Substitutions in a minibinder against a Rickettsiales acylphosphatase

Target sequence: MIRKRRNLKCTIFGKVQGVGFRAWVRKNAIKKNIYGWVMNNENGTVELEANGNDYELEGFLDDLKKGSFFSTVKKVEYKYIKFRKLDNFKIVTN

Starting binder sequence: NATLERIHEFLVLYFQDVPGLSDEEAERRAEAIMRVLKRIAESGEKTPEELFEELLAIARALN

This is the structural model for those sequences.
Amino acid sequence: MIRKRRNLKCTIFGKVQGVGFRAWVRKNAIKKNIYGWVMNNENGTVELEANGNDYELEGFLDDLKKGSFFSTVKKVEYKYIKFRKLDNFKIVTN
Amino acid sequence: NATLERIHEFLVLYFQDVPGLSDEEAERRAEAIMRVLKRIAESGEKTPEELFEELLAIARALN
Repeated sequence: MIRKRRNLKCTIFGKVQGVGFRAWVRKNAIKKNIYGWVMNNENGTVELEANGNDYELEGFLDDLKKGSFFSTVKKVEYKYIKFRKLDNFKIVTN
Repeated sequence: NATLERIHEFLVLYFQDVPGLSDEEAERRAEAIMRVLKRIAESGEKTPEELFEELLAIARALN
């Protein structure tokens, strides 16, 4: 039985740029079968969209709140958004 | 040395975060830098812990 997939939009606050955080996010997303993207915002936050089932997204959110050893995550703002199909998880630049 | 291993992990993730580099290129660059850092640590000029603190401070200052 295929579980329903949902889309999550996150904004991550803290010391999260310039420390390999987007690559760490991608690595964790791939391990959890999560599709989507992550990017640095000009205001110093990191923004992402993730597609996965409830269990995958819960685990992913827990990872984001802890952050990598090299980062400091102060806050994760998140909301569920309208489903849309996303590609293999990738780092996006402007 | 456990700190050198964490430095290596940091460098891989740092370069994997660089636009336009393949994961294989990121690993090669991290390894090249690790060879230099290991020589510095072996010389006694700086400890692995001092090297890691400096690398993190530089990386964070660039953002």

The target is an acylphosphatase from unclassified Rickettsiales, and the binder has 63 residues and three helices. The site includes a target loop at Gly18, Val19 and Gly20, a helix carrying Arg22, Ala23, Trp24 and Arg26, and another loop presenting Phe69 and Phe70. The binder's first helix supplies most contacts, through Arg6, Glu9, Phe10, Leu13, Tyr14 and Asp17, while its third adds Phe52 and Leu56.

All structures here are predictions, and the binding outcomes are computed from them, not measured. Each mutant is built on and compared with the baseline, the best design so far.

D17N+D23E+R60Y is predicted to be strongly deleterious. In the starting design, binder Asp17 lies against target Gly20 and Arg22, holding the arginine through a salt bridge and a backbone hydrogen bond. Binder Asp23, in the second helix, pairs with target Arg26, while binder Arg60, in the third, only grazes target Val19 and Phe70. The mutant has no reliable placement on the target. Losing the charge at position 17 is a plausible cause, but the three effects cannot be separated.

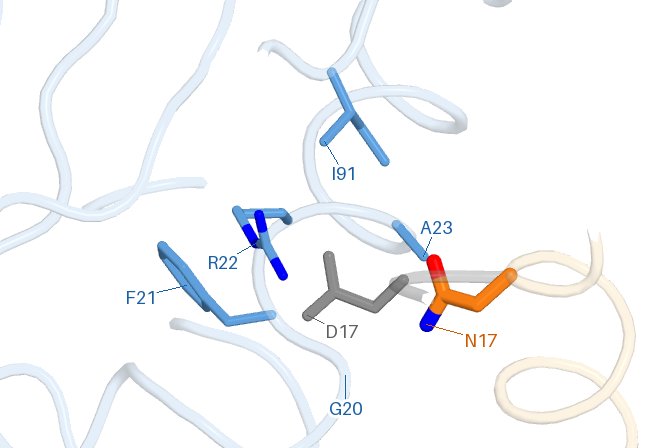
D17N near target Gly20, Arg22 and Ala23, with the old side chain gray, the new one orange and target residues blue. Dashes in these pictures mark polar contacts in a single prediction; only those that persist from model to model count as bonds in the text.

F10L is also predicted to be strongly deleterious. Binder Phe10 reaches from the first helix to target Val19 and Phe70, linking the two loops of the site, and with leucine no dependable complex emerges. Leucine is still hydrophobic, so the size and flat face of the ring probably matter.

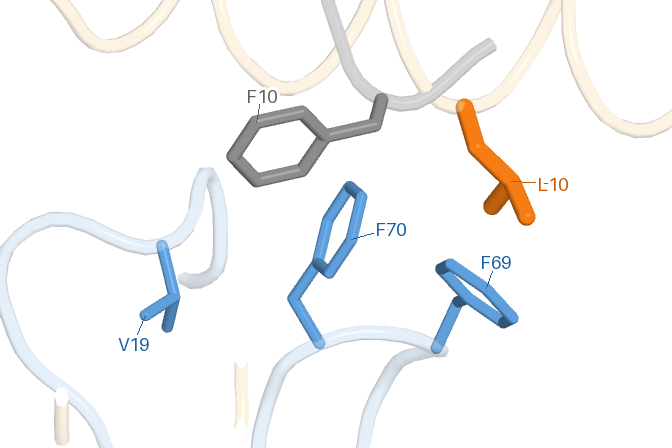
F10L beside target Val19, Phe69 and Phe70.

A2I is predicted to be beneficial and becomes the baseline. Ala2, in the binder's N-terminal loop, has no consistent target contact, whereas isoleucine reaches target Phe69. Covering that ring with a larger nonpolar side chain appears to outweigh losses elsewhere: binder Phe52 leaves Phe69, and binder Asn63 loses its hydrogen bonds to the backbone of target Gln17 and Gly18.

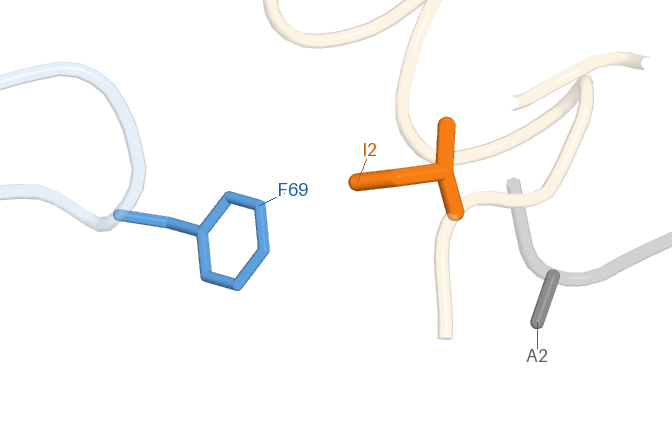
A2I beside target Phe69, with the old binder superposed on the new pose.

For I2M, the predicted effect is about neutral, and Ile2 stays. Methionine rests on target Phe69 as isoleucine does, suggesting that a flexible nonpolar chain serves about as well here as a branched one.

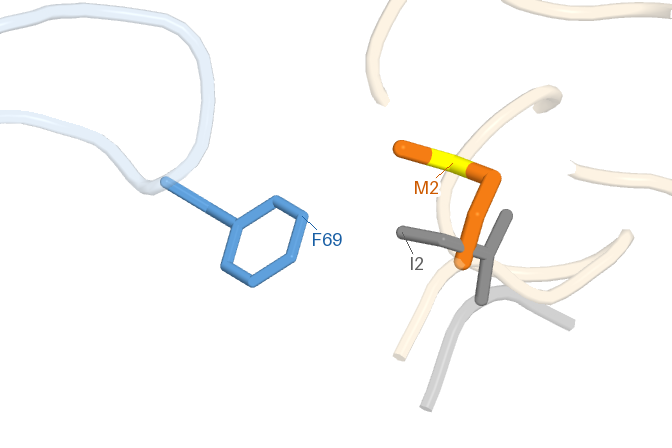
I2M next to target Phe69.

F10L, now on the Ile2 baseline, is again predicted to be highly deleterious. Without the ring against target Val19 and Phe70, the binder cannot be placed with confidence. The added contact at binder position 2 evidently does not compensate.

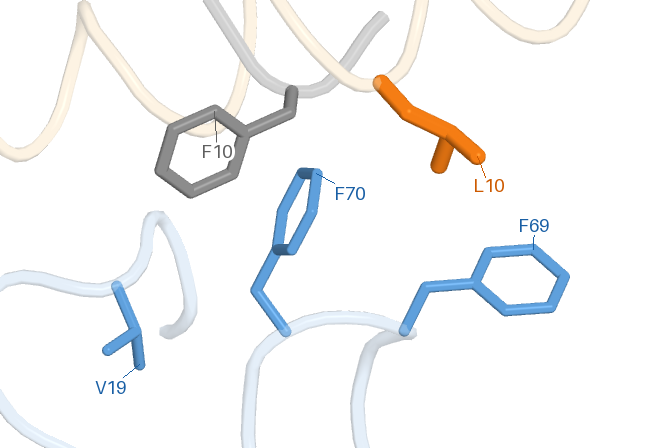
F10L with target Val19, Phe69 and Phe70.

I2V+L37V is predicted to be strongly beneficial, and both substitutions carry forward. Binder Val2 gives up the steady contact with target Phe69, and position 37, in the second helix, has no regular target contact as either residue. The gains appear elsewhere: binder Glu9 forms a salt bridge with target Lys27, binder Phe10 adds target Phe69, and binder Tyr14 adds target Val19. The smaller side chains may let the first helix settle differently, but their own contacts do not explain the gain, and neither can take sole credit.

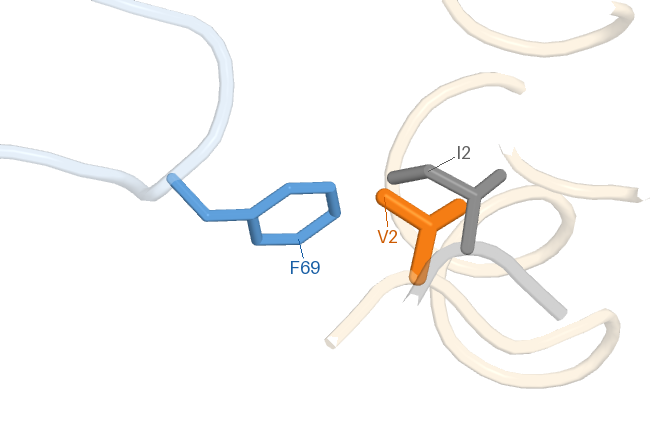
I2V near target Phe69.

The prediction for F10L+N63L is strongly deleterious. In this baseline, binder Phe10 touches target Val19, Phe69 and Phe70, and the binder's terminal Asn63 hydrogen bonds to the backbone of target Gly18. A leucine side chain offers neither a ring nor a hydrogen bond, and the mutant's position is uncertain. Since F10L alone is already so damaging, the cost of N63L remains unknown.

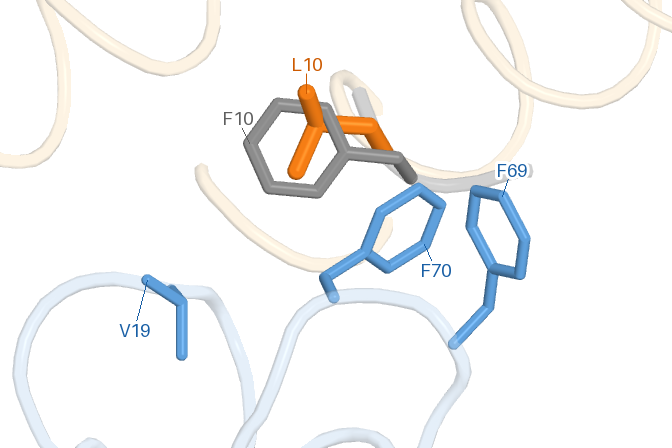
F10L among target Val19, Phe69 and Phe70.

E45A is predicted to be essentially neutral and is not kept. Position 45 lies in a binder loop, where neither glutamate nor alanine steadily touches the target, so its charge seems to matter little to the interface.

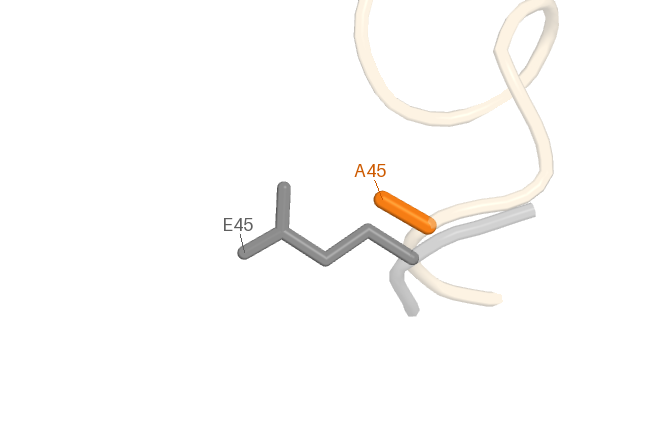
E45A, with no target residue near enough to draw.

E42A likewise comes out about neutral in the prediction, leaving the baseline unchanged. Binder Glu42, in the second helix, has no lasting partner on the target, and alanine gains none.

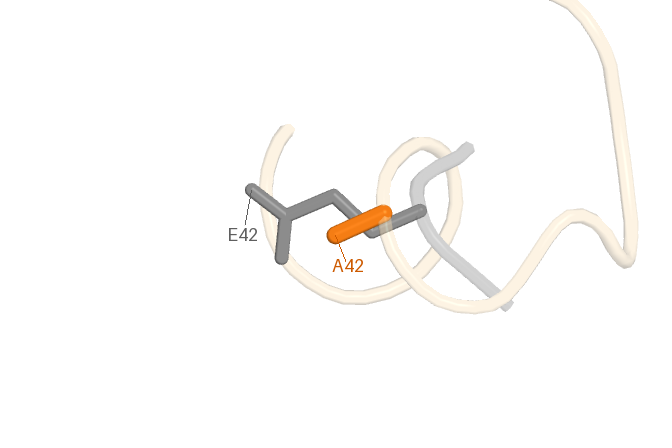
E42A, with no target residue within drawing range.

L13A is predicted to be severely deleterious. Binder Leu13, in the first helix, fits against target Ala23, Trp24 and Phe70, where the target's helix meets its aromatic loop. Alanine yields no convincing bound arrangement, probably because a methyl group leaves this hydrophobic space unfilled.

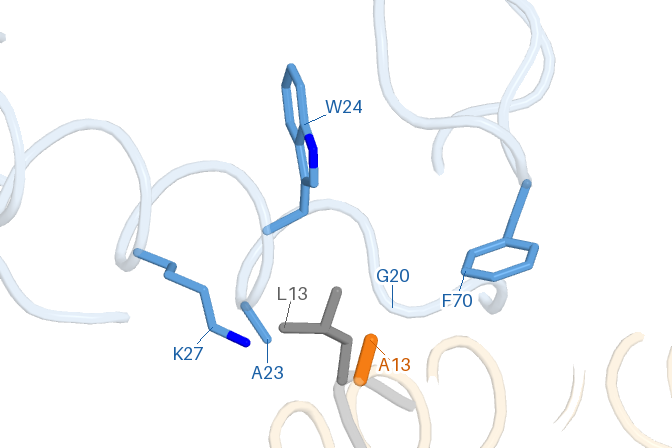
L13A facing target Ala23, Trp24, Lys27 and Phe70.

On its own, D17N is predicted to be strongly deleterious. Asparagine is close to aspartate in size and can still hydrogen bond, but it cannot form the salt bridge with target Arg22, and the binder loses its well-defined placement. This points to the negative charge as the important feature. It also suggests that D17N could be enough to account for the first mutant's result.

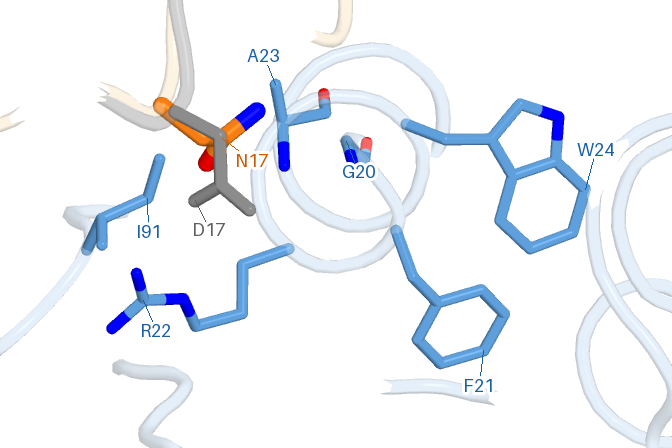
D17N superposed on the earlier design's pose, near target Gly20, Arg22 and Ala23.

Q16M+D23E+L56K has a large deleterious predicted effect. Binder Gln16, in the first helix, only brushes target Ala23, Arg26 and Ile91. Binder Asp23 pairs with target Arg26, and binder Leu56 covers target Val19. The mutant gives no trustworthy complex. Putting a charged lysine against a nonpolar valine is a likely problem, although none of these substitutions is tested alone.

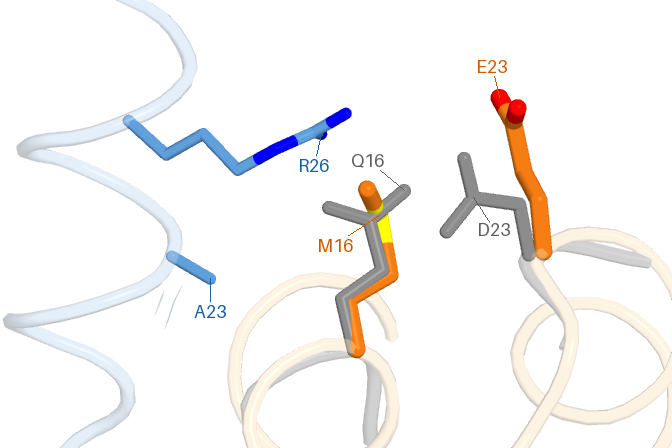
Q16M and D23E with target Ala23 and Arg26.

V2I+L13F+E45A is predicted to be beneficial, and all three enter the baseline. Binder Phe13 keeps leucine's contacts with target Ala23, Trp24 and Phe70 and extends to Gly20 and Lys27. Binder Ile2 only skims target Phe69, and Ala45 has no steady contact. Meanwhile, binder Glu9 trades its salt bridge with target Lys27 for packing against Phe69. Fuller coverage by the ring is the likeliest source of the gain, though this mutant alone cannot establish that.

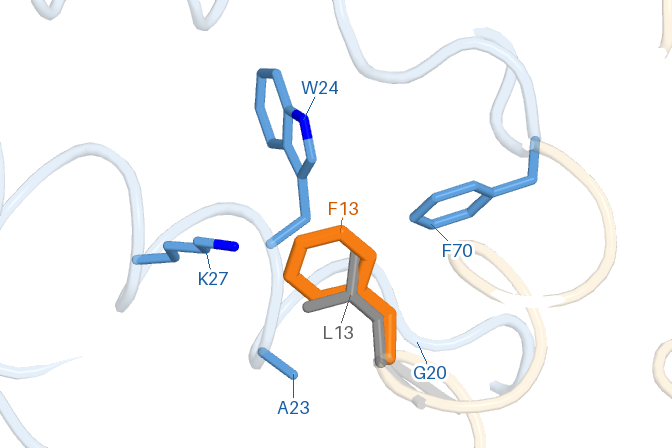
L13F among target Gly20, Ala23, Trp24, Lys27 and Phe70.

The reversion F13L is predicted to be strongly deleterious, so Phe13 stays. Leucine still meets target Ala23, Trp24 and Phe70 but falls short of Gly20 and Lys27. Its neighbours change too: binder Phe10 loses target Phe69, binder Tyr14 loses target Val19, and binder Glu9 shifts from target Phe69 to Phe70. This isolates position 13 and suggests that, in this background, the ring both fills its own space and helps seat the first helix.

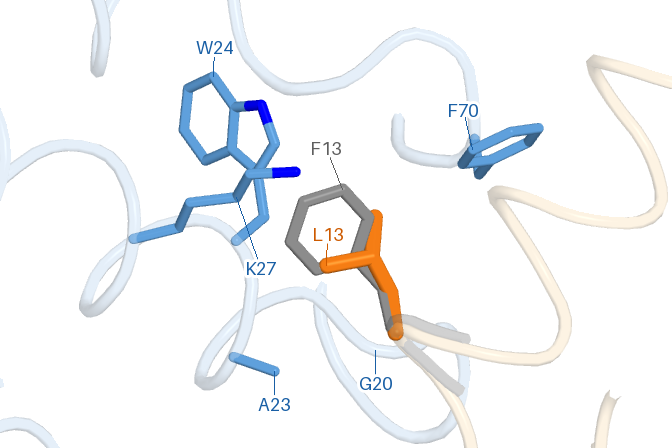
F13L with target Gly20, Ala23, Trp24, Lys27 and Phe70.

With D17P, the predicted outcome is highly deleterious. Proline removes the carboxylate that pairs with target Arg22, and no reliable binding mode remains. It also lacks a backbone NH and may distort the helix, but the asparagine result suggests that charge loss is sufficient.

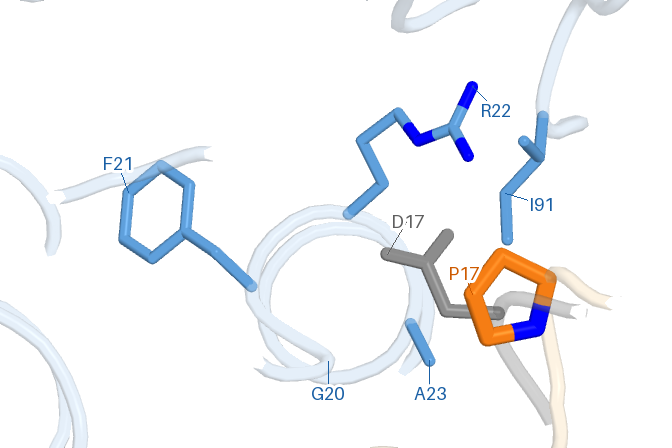
D17P overlaid on the earlier design's pose, beside target Gly20, Arg22 and Ala23.

F10L+F13Y+F52I is predicted to be strongly deleterious. All three binder phenylalanines touch target Phe70 in the baseline, and Phe10 and Phe52 also meet target Phe69. The mutant removes two rings from this cluster and adds a hydroxyl to the other, leaving its placement unresolved. F10L could explain the result by itself, so little follows about Tyr13 or Ile52.

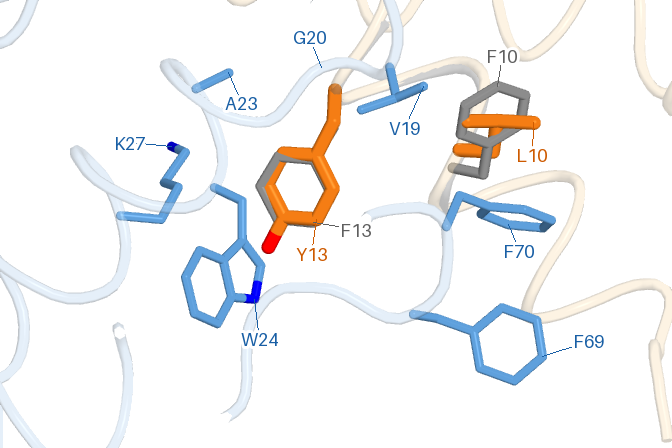
F13Y and F10L near target Val19, Trp24, Phe69 and Phe70.

Q16N+L56I+N63S is predicted to be roughly neutral and is not adopted. Binder Asn16, like glutamine, makes only glancing contact with target Ala23 and Ile91. Binder Ile56 keeps target Val19 and adds Phe70, while the shorter Ser63 loses the hydrogen bond to target Gly18. Elsewhere, binder Arg60 gains contact with target Val19, and binder Asp17 loses its backbone hydrogen bond to target Arg22 but retains the salt bridge. These changes may offset one another, or each may be small.

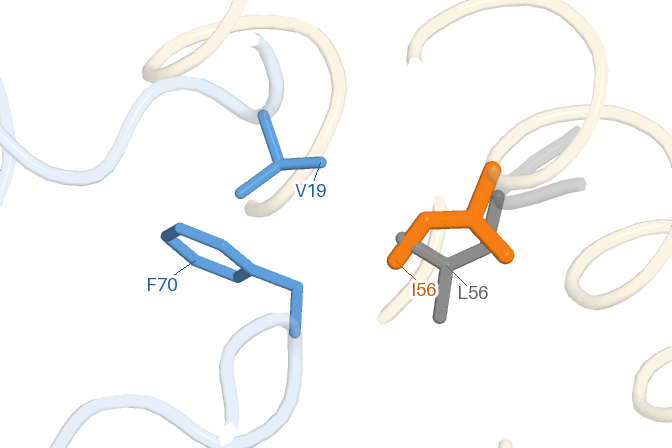
L56I beside target Val19 and Phe70.

D17H+P19Y is predicted to be severely deleterious. Histidine cannot supply the negative charge that binder Asp17 offers target Arg22, and tyrosine replaces a compact loop proline that rests on target Thr93. No credible complex results. This fits the other replacements of Asp17, while the contribution of P19Y stays unknown.

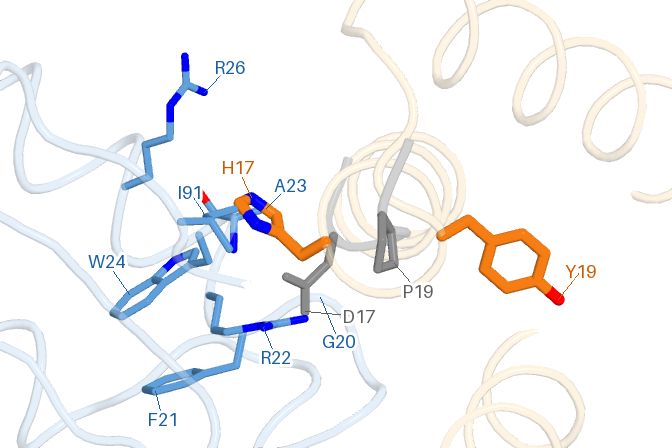
D17H and P19Y overlaid on the earlier design's pose, with target Gly20, Arg22, Arg26 and Ile91.

The best design overall is the starting binder with A2I+L13F+L37V+E45A. Its predicted binding is far better than at the start, and its interface is modelled with confidence.

Final binder sequence: NITLERIHEFLVFYFQDVPGLSDEEAERRAEAIMRVVKRIAESGAKTPEELFEELLAIARALN

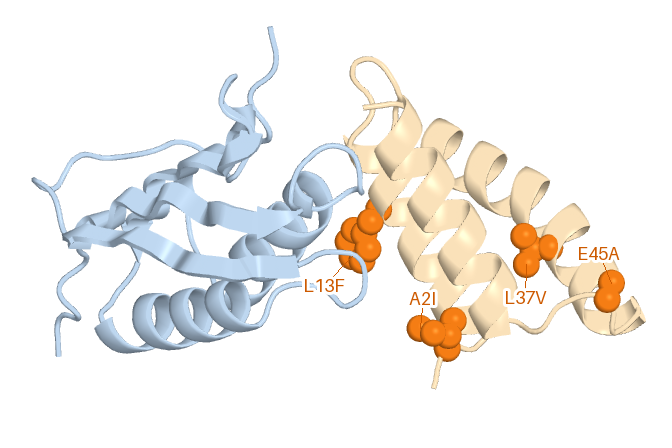
The whole final complex, with the target pale blue, the binder pale orange and side chains that differ from the start as orange spheres.

Against this target, the predictions favor a first helix that presents two aromatic rings and an acid along one face. Binder Phe10 spans target Val19, Phe69 and Phe70. Binder Phe13 fills the space bounded by target Gly20, Ala23, Trp24, Lys27 and Phe70. Binder Asp17 supplies the negative charge for target Arg22. The clearest things to avoid are leucine at 10, smaller side chains at 13 and loss of the charge at 17.

Around this core, the favored design keeps binder Tyr14 on target Gly18 and Val19, binder Phe52 on the target's paired phenylalanines, and binder Leu56 on target Val19, though none is tested individually. A nonpolar residue at 56 looks safer than lysine. Isoleucine and methionine serve about equally at binder position 2, while the acids at 42 and 45 each appear dispensable. Binder Val37 is worth retaining because it accompanies a large predicted gain, although its own part in that gain is unresolved.